# Mutating a minibinder against an IS630 family transposase

The target, an IS630 family transposase from Streptomycetaceae (possibly one domain of it): MCDLYRDPPEGAVVLSIDEKTAIAARARRHPGRPARPGEPAREEFEYRRRGTASLVAALDVRTGEVLTEIIARNDAATFTAFLDQLDTAIAPDQDIHVVLDNGSSHTAKHTKAWLADHSCWHVHWTPPHASWLNQIELFFSVLTRRVLRNGDFSSRNDLIDKLESYVIGRNETAKPYRWTYDGSPLKTA

The starting 66-residue minibinder: SPDEELRRIIEETYERASRAKNLEEFDRIPDELFAYVKAAGTEEAVRIWLEYLPAFLRLYAEYARQ

Computed backbone of the complex, before any changes:
Amino acid sequence: MCDLYRDPPEGAVVLSIDEKTAIAARARRHPGRPARPGEPAREEFEYRRRGTASLVAALDVRTGEVLTEIIARNDAATFTAFLDQLDTAIAPDQDIHVVLDNGSSHTAKHTKAWLADHSCWHVHWTPPHASWLNQIELFFSVLTRRVLRNGDFSSRNDLIDKLESYVIGRNETAKPYRWTYDGSPLKTA
Amino acid sequence: SPDEELRRIIEETYERASRAKNLEEFDRIPDELFAYVKAAGTEEAVRIWLEYLPAFLRLYAEYARQ
Repeated sequence: MCDLYRDPPEGAVVLSIDEKTAIAARARRHPGRPARPGEPAREEFEYRRRGTASLVAALDVRTGEVLTEIIARNDAATFTAFLDQLDTAIAPDQDIHVVLDNGSSHTAKHTKAWLADHSCWHVHWTPPHASWLNQIELFFSVLTRRVLRNGDFSSRNDLIDKLESYVIGRNETAKPYRWTYDGSPLKTA
Repeated sequence: SPDEELRRIIEETYERASRAKNLEEFDRIPDELFAYVKAAGTEEAVRIWLEYLPAFLRLYAEYARQ
């Protein structure tokens, strides 16, 4: 795994893949209540839940581009359908290295059979105590801050539209990540 | 600047990580930094972290061989 990020095989694609599940389409129950004489303004503390959406996401760790798919279930059949989309989109002769956690959809027999049939795919499992190896979590953290944290969604479809619009807009401005630090020690002083 | 401050924090964290005695002592150090970067939740913080990721991977590989 460690050499995958530092010194990937020439021409190889390196992906970080994970799911974000049960994202709530929350709408504020009421607009904030205006101040009254002798009373300060109050924020509404409850949200109406208008359904949920889940997504699977793949980060290309070199280009910074992200592909997402809205999913109905977090299961192996759904996960391998997403892998099929990626496999179709990537040139047929490229080696594909993927960083995955040990989630049940990733380790299921169905998924292992899919990987056995696609020899250009090479899985690298993150250790349970090294979440910092799972770079897709950075995309989810930015998604949460930019879209979800204070979001006000009128419906499940509104949530989905805003998620998809965010990804499209983000990818239009994506810059390749700079691997300018060659793995030498930072300081020797 | 916030970018200079983050780089300073990363470099100090690397120095602490490089002095770990074993993998068990090492394991939590980059996770703490990763949580800090995630809490910032900005593309700028992510890009800065990823510049240094190869250095932390080198250390991890050294400790994991023990």

The site centred on a helical stretch of the target bearing W132, Q135 and L138, which binder helices 2 and 3 covered. Target R145, R170 and R178 lay around it. All structures and binding effects came from computation, with nothing measured. Each step mutated the best design so far, called the template.

## Step 1: G41D/A61Y

Binder G41, in the loop between helices 2 and 3, grazed target S141, V142 and R145, while A61 in helix 3 rested on target C2. Against the template, the variant's predicted binding was far worse. D41 paired with target R145, but that arginine lost its hydrogen bond to the binder's A40 backbone, and Y61 only brushed target M1. Either mutation could have been responsible.

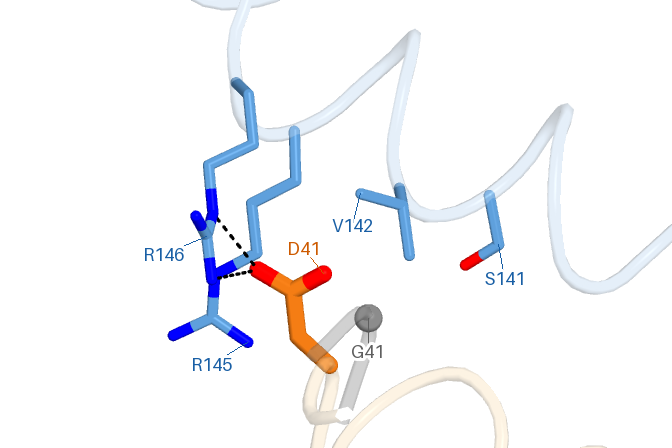
G41D near target S141, V142, R145 and R146, with the old side chain gray, the new one orange and target residues blue. These views use one predicted model apiece and draw its polar contacts as dashes; the description keeps to bonds found in a majority of the models.

## Step 2: Y52M

Binder Y52, in helix 3, lay against target L186. Methionine made the design inferior to the template in modelled binding. M52 still touched L186, but binder E43 switched its salt bridge from target R170 to R146. The ring may have braced the interface better than a flexible chain.

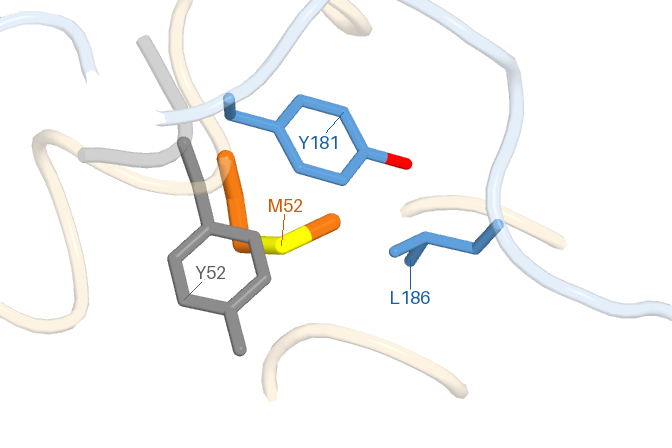
Y52M beside target Y181 and L186.

## Step 3: G41V

Valine replaced binder G41, the loop residue skimming target S141, V142 and R145. This greatly impaired predicted binding. The V41 backbone took over from A40 in hydrogen bonding to target R145, and binder E51 lost its salt bridge to target R178. A β-branched residue may have suited this turn poorly.

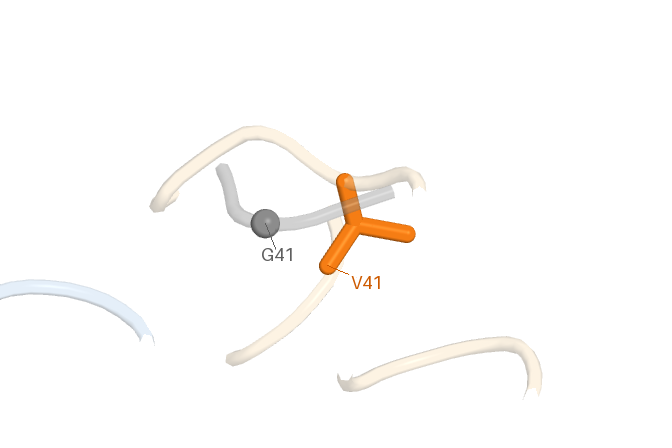
G41V, with the old binder laid onto the new pose and no target residue near enough to draw.

## Step 4: P30A

Binder P30 sat within helix 2, against target W132. The variant's computed binding was judged better, and it became the template. A30 kept the contact, while binder D27 gained a hydrogen bond to W132 and, along with D31, reached target A130. Restoring the backbone NH that proline lacks probably let the helix settle against the target.

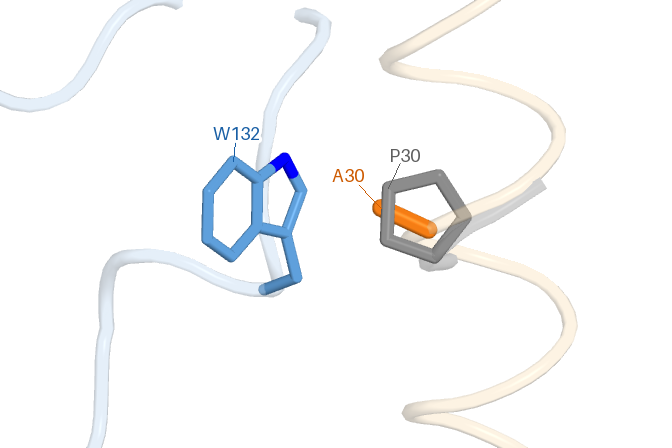
P30A beside target W132.

## Step 5: F34Y

Binder F34, in helix 2, nestled among target S131, W132, E137 and L138. Tyrosine left the design below the template in predicted binding. Y34 kept those neighbours and hydrogen bonded to the backbone of target N134, but the E51 salt bridge to target R178 disappeared. The new bond perhaps failed to repay the cost of burying a hydroxyl.

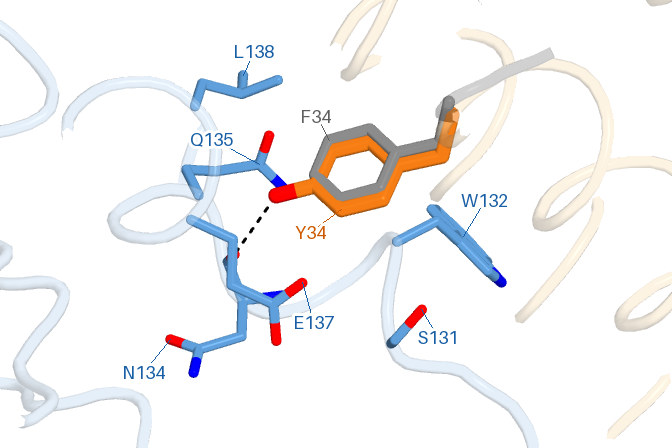
F34Y among target S131, W132, N134, Q135, E137 and L138.

## Step 6: G41E/R47M

Binder G41 still lightly touched target S141, V142 and R145. R47, in helix 3, lay on target K175 and Y177 and hydrogen bonded to the backbone of K175 and P176. The pair improved predicted binding and was carried forward.

The pose shifted: E41 packed against target S141 and R145 and formed a salt bridge with R149, while M47 met target G64. Glutamate's length plausibly reached a partner that aspartate had missed, and methionine removed a positive charge near target K175. Neither mutation was tested alone, so the credit could not be divided.

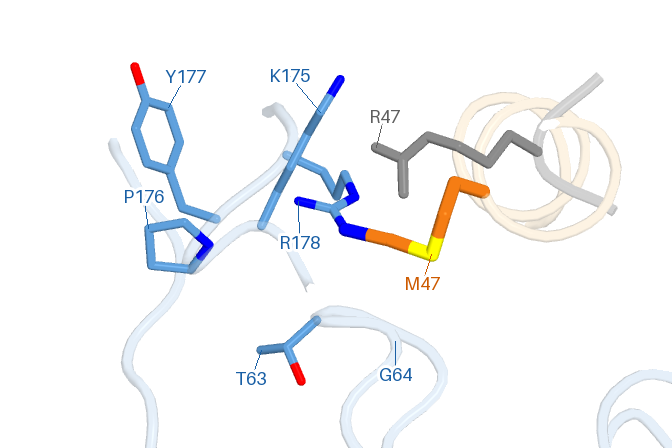
R47M near target T63, G64 and K175 through R178.

## Step 7: L53V

Binder L53, in helix 3, contacted target V61, W132 and Q135. Compared with the template, the variant's predicted binding was about equal. V53 retained only V61, suggesting that leucine's extra reach contributed little.

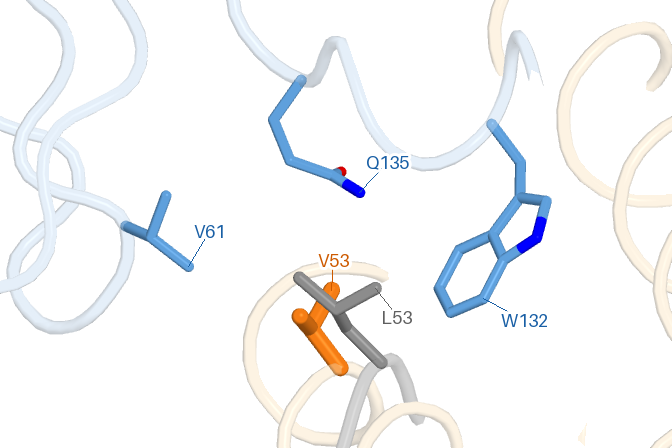
L53V near target V61, W132 and Q135.

## Step 8: E41Q/R58Q

Binder E41 formed a salt bridge with target R149, and R58 in helix 3 formed one with target D7. The double mutant was inferior to the template in expected binding. Q41 hydrogen bonded to R149, and Q58 to target R6. Trading charge pairs for neutral bonds likely cost something, though the two effects were inseparable.

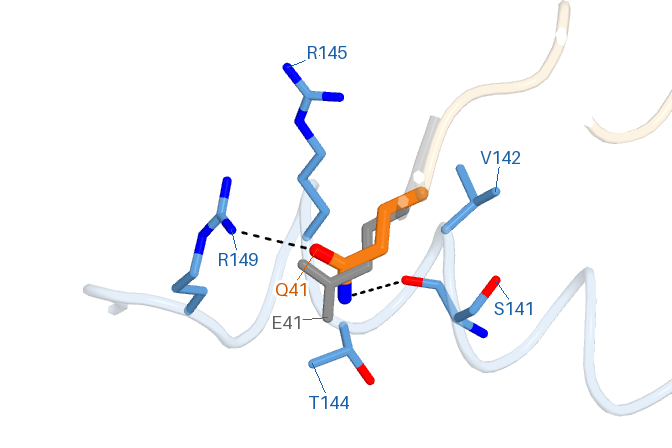
E41Q near target S141, V142, T144, R145 and R149.

## Step 9: A30L/L53S

Binder A30 touched target W132, and L53 touched target V61, W132 and Q135. These mutations scarcely moved predicted binding, so the template stayed. L30 remained on W132, while S53 just grazed Q135. Both positions seemed tolerant, although a gain at one could have masked a loss at the other.

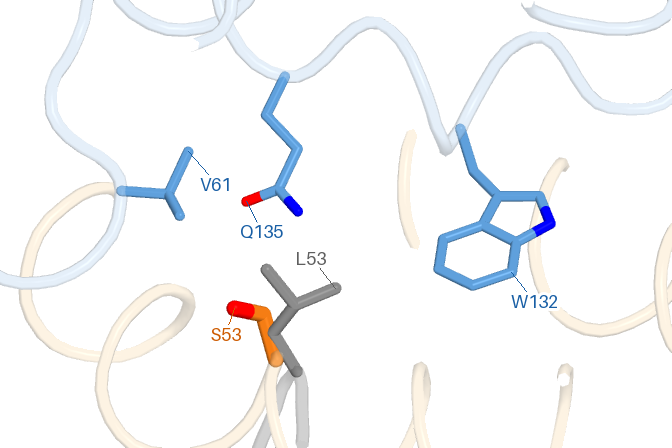
L53S near target V61, W132 and Q135.

## Step 10: D27Y

Binder D27, in helix 2, hydrogen bonded to target H129 and W132 and lay against A130. The variant's modelled binding was judged far worse. Y27 kept only the A130 contact. The bulky ring apparently could not replace a compact hydrogen bond acceptor beside this target loop.

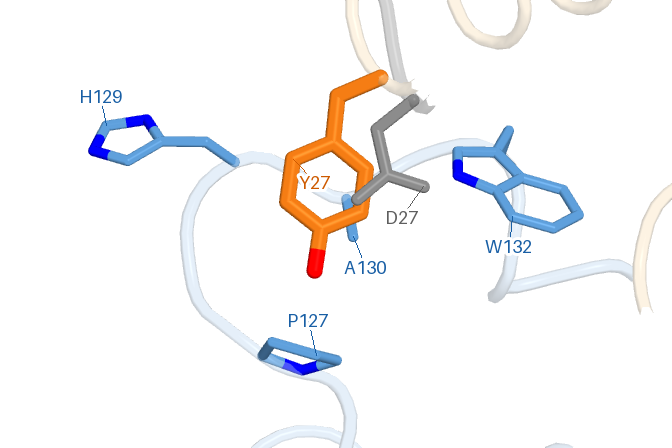
D27Y near target P127, H129, A130 and W132.

## Step 11: E43D

Binder E43, early in helix 3, touched target V142, hydrogen bonded to Y166 and paired with R170. Aspartate put the design on par with the template in predicted binding. D43 gave up V142 and Y166 but preserved the salt bridge, suggesting that charge mattered more than length.

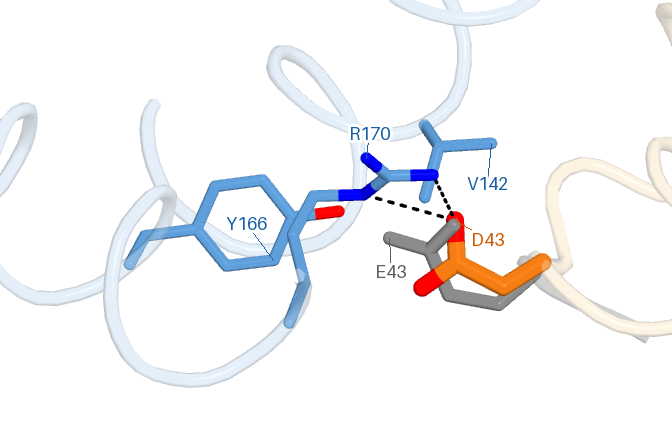
E43D near target V142, Y166 and R170.

## Step 12: D31G

Binder D31, in helix 2, hydrogen bonded to target S131 and to the backbone of S131 and W132. Glycine left computed binding essentially unchanged and was not adopted. G31 made only slight contact with W132. The lost bonds may have been worth little over bonds to water, or were offset by new helix 3 contacts with target Y177 and G183.

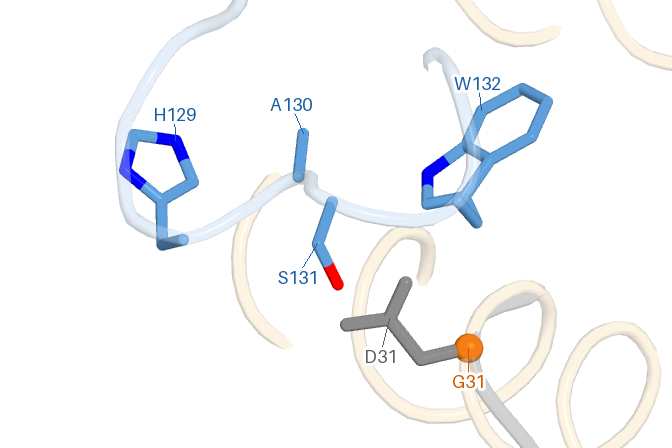
D31G near target H129, A130, S131 and W132.

## Step 13: F56M

Binder F56, in helix 3, leaned on target W132. The variant's predicted binding was judged equivalent to the template's. M56 covered the same tryptophan, so a nonpolar side chain seemed sufficient without a ring.

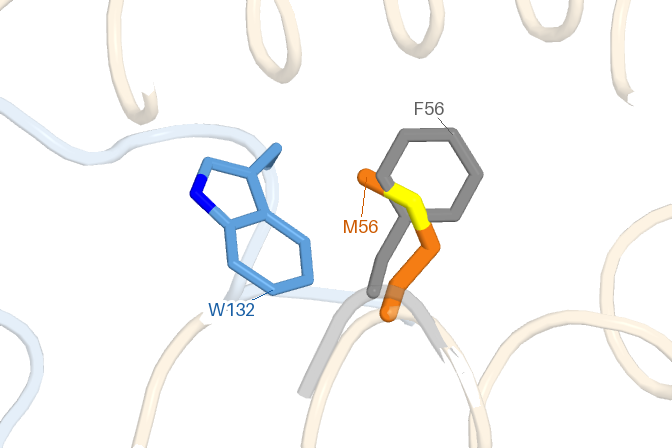
F56M beside target W132.

## Step 14: F34Y/E43K

Binder F34 contacted target S131, W132, Q135, E137 and L138, while E43 engaged target V142, Y166 and R170. The pair made the design inferior to the template in predicted binding. The pose shifted, Y34 again bonded to the target's N134 backbone, and K43 lay against R170 with no salt bridge. Like charges probably hurt, but F34Y alone had already lowered the prediction, leaving lysine's share uncertain.

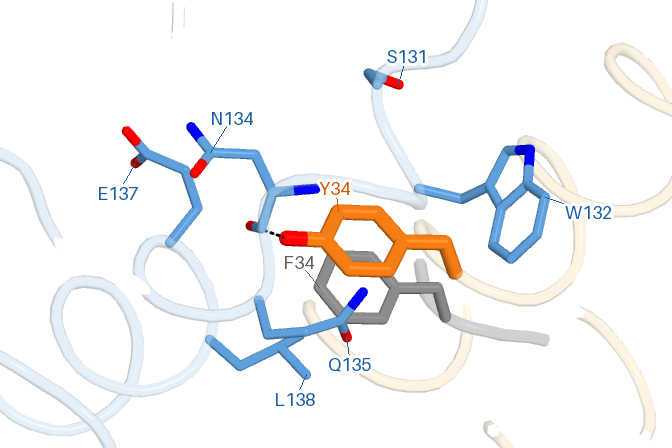
F34Y among target S131, W132, N134, Q135, E137 and L138.

## Step 15: E51D

Binder E51, in helix 3, had only a glancing contact with target W179 after the pose change in step 6. Shortening it had little effect on expected binding, and the template stood. D51 packed on target Y177 and made a backbone hydrogen bond to it, perhaps offset by binder D27 losing its bond to target H129.

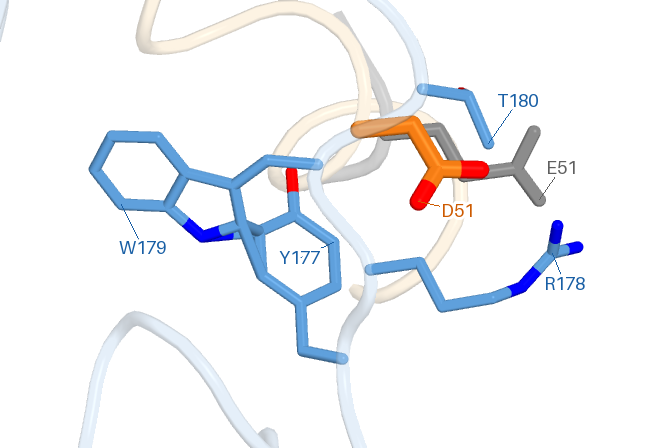
E51D near target Y177, R178, W179 and T180.

## Step 16: E43G/R58W

Binder E43 and R58 held salt bridges to target R170 and D7, respectively. Against the template, the variant's predicted binding was far worse. G43 merely brushed target V142, and W58 settled against target R6 and P185. Losing both charge pairs was a plausible cause, as was glycine loosening helix 3.

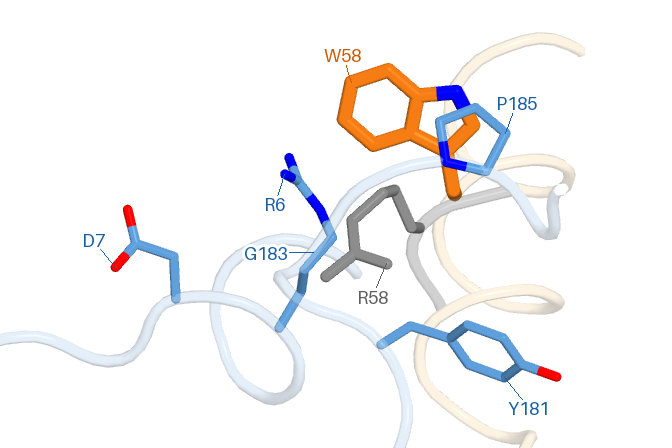
R58W near target R6, D7, Y181, G183 and P185.

## The final design

The best design carried P30A/G41E/R47M. Its predicted binding was far better than the start's, and its interface was modelled with confidence.

Final sequence: SPDEELRRIIEETYERASRAKNLEEFDRIADELFAYVKAAETEEAVMIWLEYLPAFLRLYAEYARQ

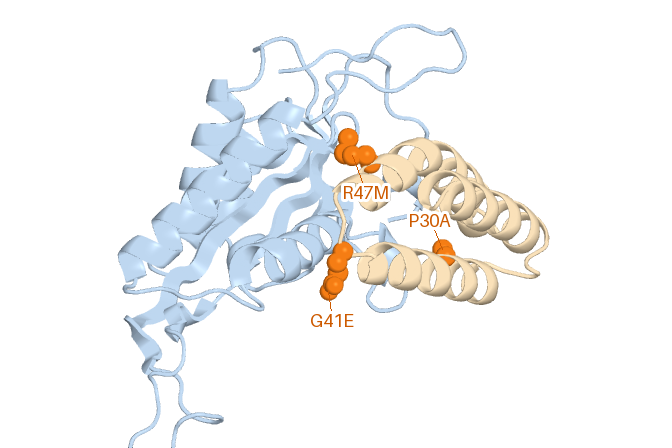
The final complex, with the target pale blue, the binder pale orange and the side chains that differ from the start as orange spheres.

## What this target wants

The predictions favored a largely nonpolar face over target W132 and L138, supplied by binder F26, A30, F34, V37, V46, W49, F56, L57 and Y60, although most of these were never varied. Position 34 preferred phenylalanine to tyrosine, 30 preferred alanine to proline, and 56 accepted methionine. Positions 31, 51 and 53 tolerated smaller residues.

Around that core, the models favored D27 for hydrogen bonding to target H129 and W132, and complementary charges: glutamate at 41 for target R149, either acid at 43 for target R170, and arginine at 58 for target D7. Support for the charges came mostly from double mutants, and E41 is best kept with M47, since they were introduced together.

The predictions argued against tyrosine at 27 or 34, valine at 41, methionine at 52 in the starting pose, and removing the peripheral salt bridges in pairs.